# Fitting a minibinder to a RadC-like JAB domain

A binder for this site has to cover hydrophobic side chains that lie among charged ones, many of them arginines. Shielding a nonpolar surface from water usually pays, but burying a charge or a backbone polar group without a partner carries a cost.

The target is a RadC-like JAB domain-containing protein from Jannaschia aquimarina, possibly a single domain of it, and the binder is a helical miniprotein of 94 residues. All structures here are models, and every verdict on binding is a prediction drawn from them, with nothing measured.

Target sequence: MSPICLPQQDEFGMVDLEGYVRDAIPEHLAKKVTRSLYDRFGSLEGILSASEYELGSVSDVGPSLASSLVRLGRLSQRRTTARYLDDPVRQYHARLYEVVRSHTAPQCRMQTSAVYLDAIGRPIGRSLIAQGTSNHTPILPRQVVAGALEYNACSVAVCVFTEFPSLKMPDILQGEAVTLDYILSLFDIRLMPVMAYNDLEFRIWPLTEML

Starting binder: SFKGLTYEEAAEKFLDVAESIIEEVAAAEPDDDDTLGSAFWNLVKNYVYLEAYHENAESEEDLDLIDEAAEAFYDAYLAIDPKFGIDRVFNFNN

Each mutant is made from, and compared with, the working design, meaning the best one so far. Swaps are always in the binder.

## Helix 2 and the helix 4 flank

Q: What does Glu51→Phe do in helix 2?

A: The swap is computed to be strongly unfavorable. Glu51 rests against target Ile4, whereas the mutant cannot be placed reliably on the target. A rigid ring may not fit where the flexible acid does.

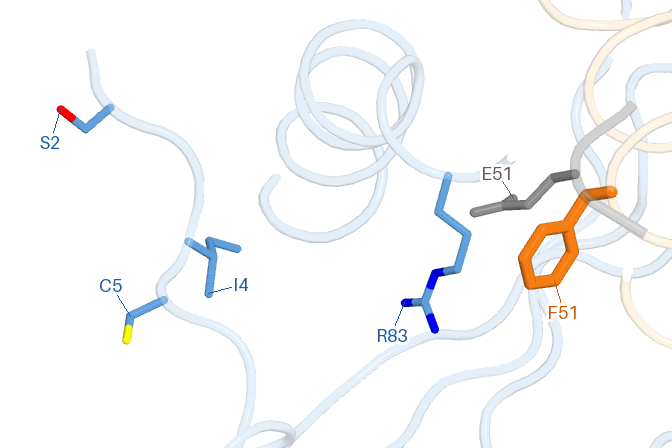
Glu51→Phe near target Ile4 and Arg83, with the old side chain in gray, the new one in orange and target residues in blue. Each close-up shows one of several predicted models, with close polar atoms joined by dashes; the discussion ignores those that don't recur across predictions.

Q: How does Asn56→Pro fare at the end of that helix?

A: It too is computed to be strongly unfavorable. Asn56 lies against target Leu211, and with proline no dependable complex emerges. Proline restricts the backbone and lacks an amide hydrogen, so it plausibly distorts the helix end.

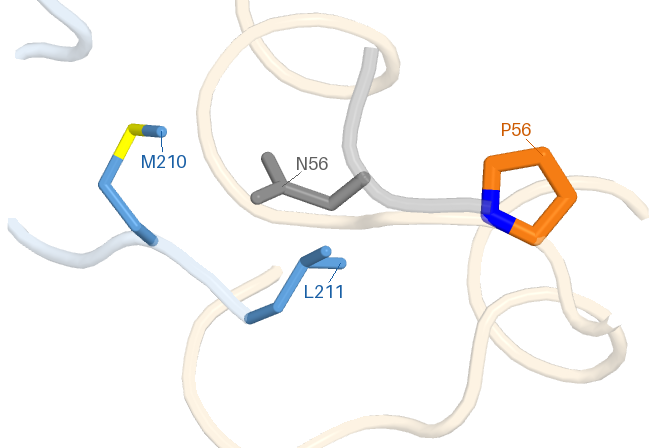
Asn56→Pro, overlaid on the earlier pose, beside target Met210 and Leu211.

Q: What if His54→Asp in helix 2 accompanies Arg88→Met in helix 4?

A: The pair is computed to be unfavorable. His54 hydrogen-bonds to the backbone of target Arg78 and meets target Arg79 and Ala82, while Asp54 only grazes target Leu75 and Arg78 in a shifted pose. Binder position 88 brushes target Ile120 and Arg122 either way. Losing the histidine is the likelier cause, though neither swap is tested alone.

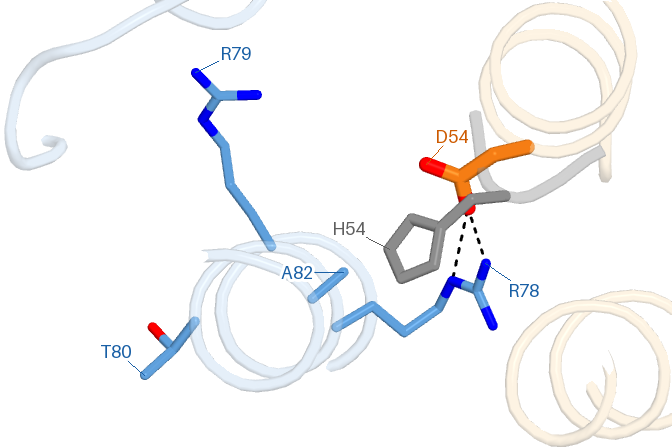
His54→Asp with target Arg78, Arg79, Thr80 and Ala82.

Q: What follows from Leu50→Lys in helix 2 plus Phe90→Ser in helix 4?

A: This mutant is computed to be strongly unfavorable, and its placement is uncertain. Leu50 has no lasting target contact, but Phe90 nestles against target Arg95, Leu96 and Pro123. Serine may leave that patch uncovered, lysine may disturb the binder's own packing, or both.

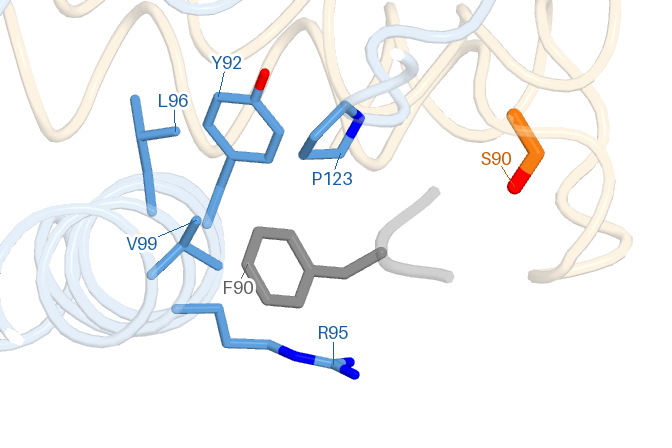
Phe90→Ser, overlaid on the earlier pose, among target Tyr92, Arg95, Leu96 and Pro123.

## Helix 3 and the neighboring helix 2 face

Q: Do Glu60→Ser and Glu71→Tyr, both in helix 3, make a difference?

A: Together they are computed to be neutral. Serine gives up the salt bridge to target Arg78, while tyrosine skims target Gln77 and Thr81 from a previously unengaged position. The bridge may be dispensable because binder Asp64 and Asp67 also pair with that arginine.

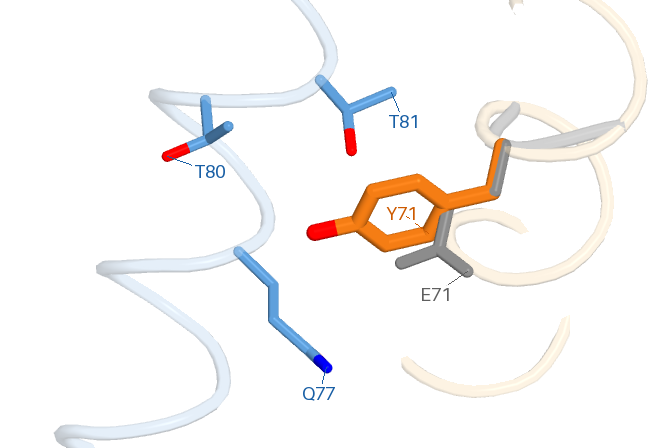
Glu71→Tyr near target Gln77, Thr80 and Thr81, with the old binder overlaid on the new pose.

Q: What happens with Gly37→Phe, early in helix 2?

A: The added ring is computed to be unfavorable. Glycine hardly reaches target Ala119 and Ile120, whereas phenylalanine presses on both and on target Gly121. Meanwhile, binder Glu51 comes close to the like-charged target Asp86. The bulk may seat the helix less comfortably despite the extra contact.

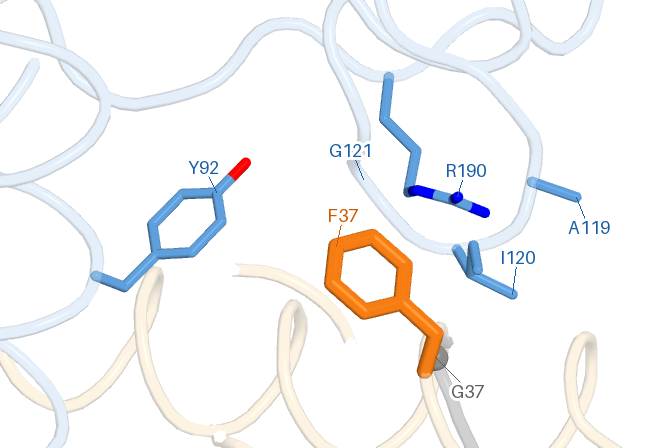
Gly37→Phe by target Ala119, Ile120 and Gly121, with the old binder overlaid on the new pose.

Q: How does helix 3 respond to Glu60→Val with Asp67→Glu?

A: The combination is computed to be unfavorable. Val60 loses the salt bridge to target Arg78, while Glu67 keeps its own and adds packing against target Arg78 and Ala82. Since the Ser60 mutant tolerates losing that bridge, valine's poor fit to helices or the longer acid is a more plausible cause.

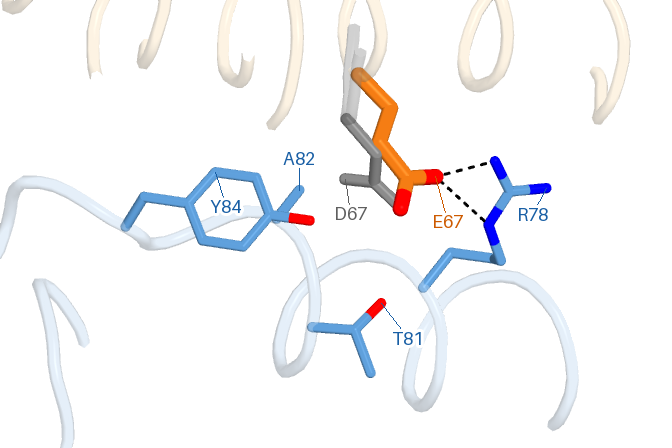
Asp67→Glu with target Arg78, Thr81, Ala82 and Tyr84.

## Helix 2 along the target's C-terminal stretch

Q: What is the effect of Ala52→Gly in helix 2?

A: It is computed to be neutral, so the starting binder remains the working design. Alanine's methyl group touches target Met210, and glycine keeps no regular contact. That small patch appears to contribute little.

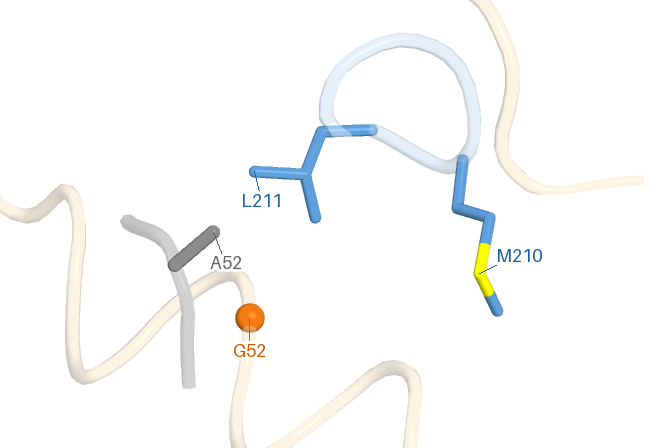
Ala52→Gly beside target Met210 and Leu211.

Q: And Asp31→Gly, in the loop before helix 2?

A: This swap is computed to be favorable and enters the working design. Neither residue holds a target contact, but the binder repositions. Its Lys45 gains a salt bridge to target Asp181, packing against target Arg190 and a hydrogen bond to the backbone of target Leu191. The effect seems indirect, perhaps because a more flexible loop lets the helix settle differently.

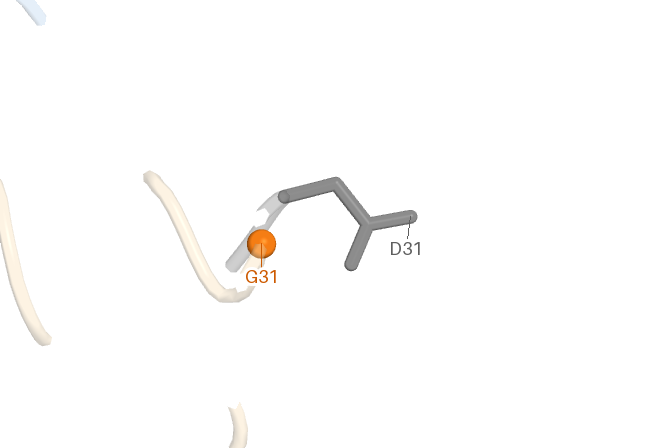
Asp31→Gly, with no target residue near enough to be drawn.

Q: What comes of Val48→Ile in helix 2 with Phe92→Ser in the binder's tail?

A: The result is computed to be unfavorable. Ile48 keeps valine's contacts with target Pro193 and Ile204 but loses target Pro206. Phe92 spans target Tyr92, Arg95, Arg122 and Pro123, whereas serine just grazes that Arg95. Either loss of packing could be responsible.

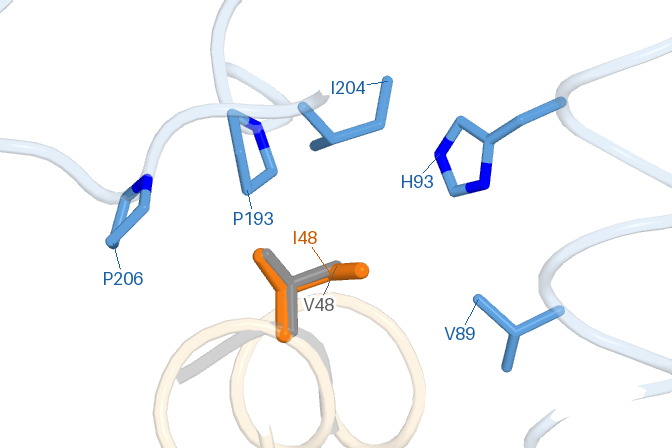
Val48→Ile among target Pro193, Ile204 and Pro206.

Q: What does reversing a helix 2 charge with Lys45→Asp do?

A: The reversal is computed to be neutral and is not kept. In place of lysine's bridge to target Asp181, aspartate pairs with target Arg190. The pose shifts, and the backbones of binder Phe73 and Tyr74 gain hydrogen bonds to target Tyr84. With both charges nearby, this part of the target apparently accommodates either sign.

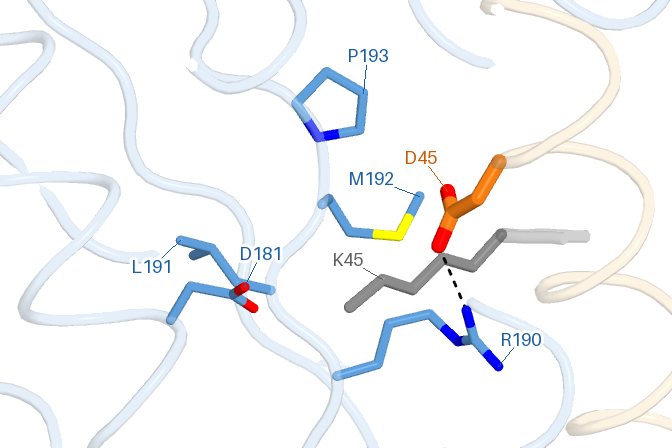
Lys45→Asp with target Asp181, Arg190 and Leu191.

Q: How do Trp41→Tyr in helix 2 and Ile66→Met in helix 3 fare together?

A: They are computed to be favorable, and both join the working design. Trp41 contacts target Tyr92, Ile120, Gly121, Arg190 and Met192, with a hydrogen bond to the Ile120 backbone. Tyr41 instead lies along target Arg190, Leu191 and Met192 and bonds to the Leu191 backbone, while binder Lys45 loses its hold there.

Binder position 66 has no steady target contact before or after. A ring tipped with a hydroxyl suits nonpolar side chains beside an accessible backbone, so tyrosine is an appealing explanation, but methionine may share the credit.

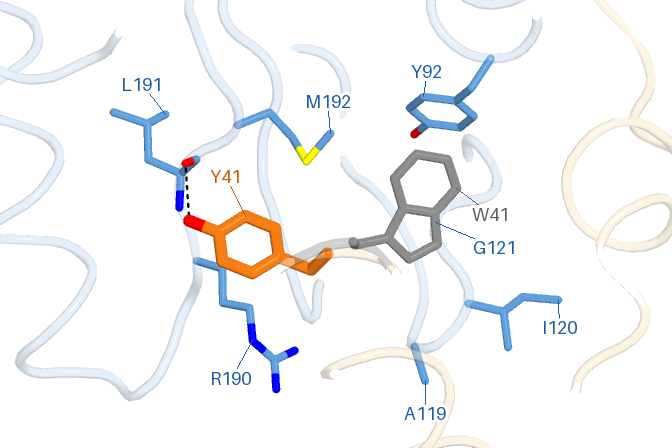
Trp41→Tyr with target Ile120, Arg190, Leu191 and Met192.

## The arginine-rich helix and the interface rim

Q: What about Glu58→Leu, in the loop before helix 3, with Leu63→Ile inside that helix?

A: This pair is computed to be strongly unfavorable. Leu58 drops glutamate's faint contacts with target Leu75 and Arg79, while Ile63 still meets target Arg78. These local changes explain little, but the whole binder moves. Its Tyr41 loses the hydrogen bond to target Leu191, and its Ala57 backbone loses the one to target Arg79, which may account for the cost.

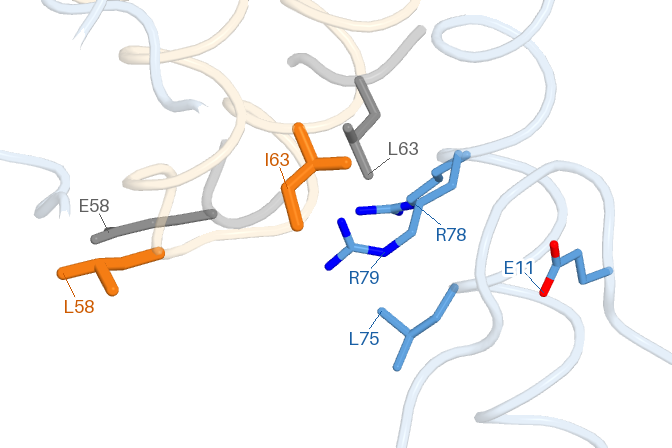
Leu63→Ile and Glu58→Leu near target Leu75, Arg78 and Arg79.

Q: Where do Phe2→Ile, in the N-terminal loop, and Tyr49→His, in helix 2, lead?

A: The mutant is computed to be neutral and is set aside. Ile2 gives up a glancing contact with target Met210. His49 keeps tyrosine's packing against target Pro206 but not target Thr208, suggesting that a smaller ring can suffice.

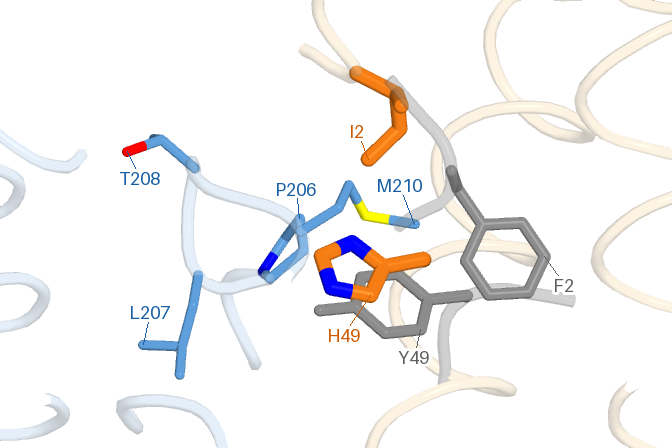
Tyr49→His and Phe2→Ile with target Pro206, Thr208 and Met210.

Q: What if Phe2→Tyr is combined with Pro82→Ala in helix 3?

A: These swaps are computed to be favorable, and the working design takes both. Tyr2, like phenylalanine, only brushes target Met210, and binder position 82 has no steady target contact in either form, so direct contacts do not explain the gain. Elsewhere, binder Leu36, Val44 and Phe92 gain packing against target Ile120, Pro193 and Tyr92, respectively. Removing a helical proline might ease the fold, but that swap is not isolated.

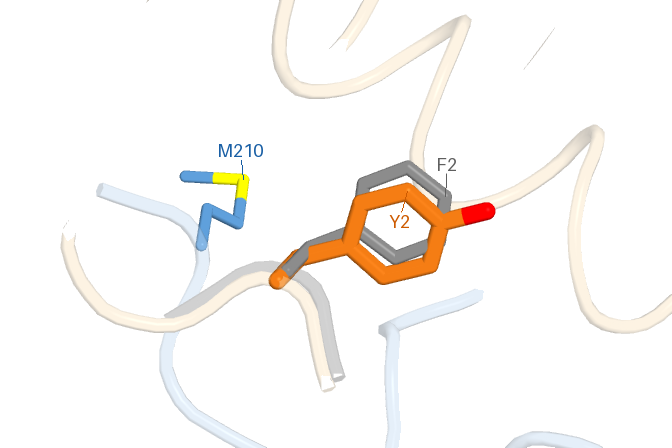
Phe2→Tyr beside target Met210.

Q: How do Glu71→Leu and Tyr77→Lys play out in helix 3?

A: Their joint effect is computed to be strongly unfavorable. Glu71 skims target Arg83, whereas Leu71 settles against target Arg78, Arg79 and Ala82. Lys77, like tyrosine, meets target Pro88. The pose shifts, and binder Tyr41 and Ala57 again lose their hydrogen bonds to target Leu191 and Arg79, a loss the new packing apparently cannot repay.

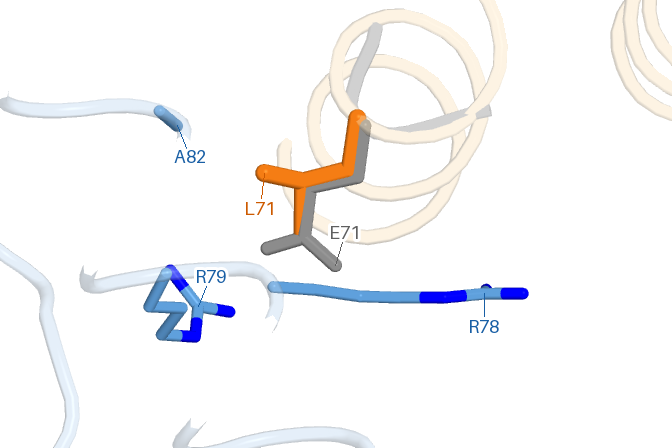
Glu71→Leu by target Arg78, Arg79 and Ala82, with the old binder overlaid on the new pose.

Q: What does Asn56→Leu do at the end of helix 2?

A: Leucine is computed to be neutral and is not adopted. Asn56 now rests on target Gln8, while Leu56 lightly touches target Pro3, Arg79, Met210 and Leu211. This tolerance suggests that proline's penalty here comes from its backbone constraints.

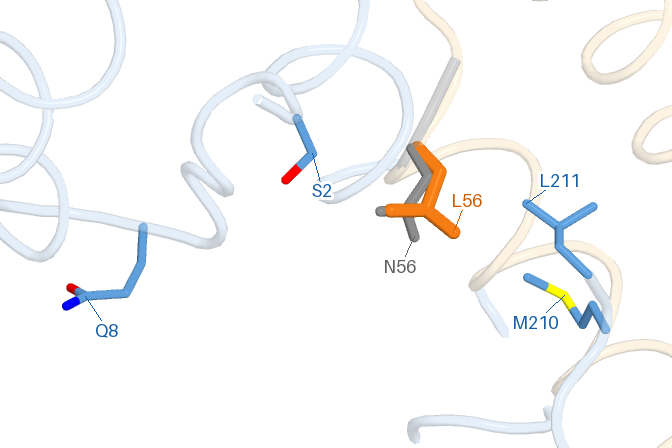
Asn56→Leu with target Gln8, Met210 and Leu211.

Q: How does Gly4→Ser fare in the N-terminal loop?

A: The swap is computed to be neutral, and glycine stays. Gly4 grazes target Met210 and Leu211, and serine grazes only the latter, as might be expected of a peripheral position.

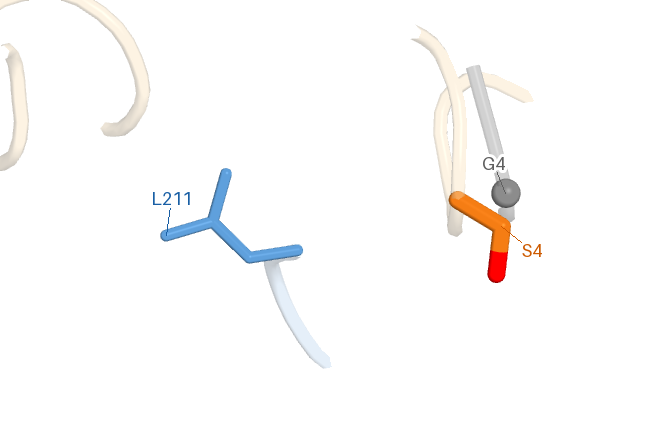
Gly4→Ser beside target Leu211.

## The whole interface

The best design carries Phe2→Tyr, Asp31→Gly, Trp41→Tyr, Ile66→Met and Pro82→Ala, and it is computed to be far more favorable than the starting binder.

Final binder: SYKGLTYEEAAEKFLDVAESIIEEVAAAEPGDDDTLGSAFYNLVKNYVYLEAYHENAESEEDLDLMDEAAEAFYDAYLAIDAKFGIDRVFNFNN

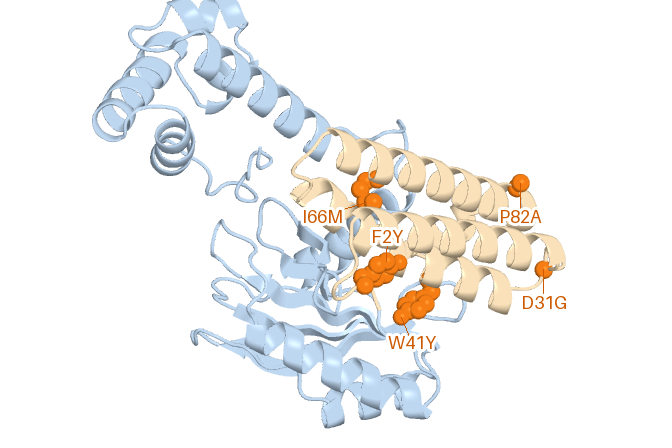
The final complex, with the target in pale blue, the binder in pale orange and side chains that differ from the start as orange spheres.

The predictions favor a largely nonpolar face on binder helix 2. Its Phe40 meets target Tyr92, and its compact Val44 and Val48 cover target Val89, Met192, Pro193 and Ile204 through Pro206. Its Tyr41 combines ring packing with a hydrogen bond to the target's Leu191 backbone.

Around that face, the models favor aromatic side chains at binder positions 90 and 92, against the target's Tyr92 region. The target's arginines take polar partners: binder His54 and the Ala57 backbone engage target Arg79, and acids at binder positions 60, 64 and 67 face target Arg78, although the acid at 60 appears replaceable. Binder positions 4, 45, 49 and 52 allow some variation, and positions away from the target, such as 31, can still improve predicted binding.

The predictions argue against phenylalanine at binder positions 37 and 51 and proline at 56. With less certainty, because those swaps come in pairs, they also discourage stripping the rings from 90 or 92, replacing His54 with an acid, and making changes around helix 3 that pull Tyr41 and Ala57 away from their hydrogen-bond partners.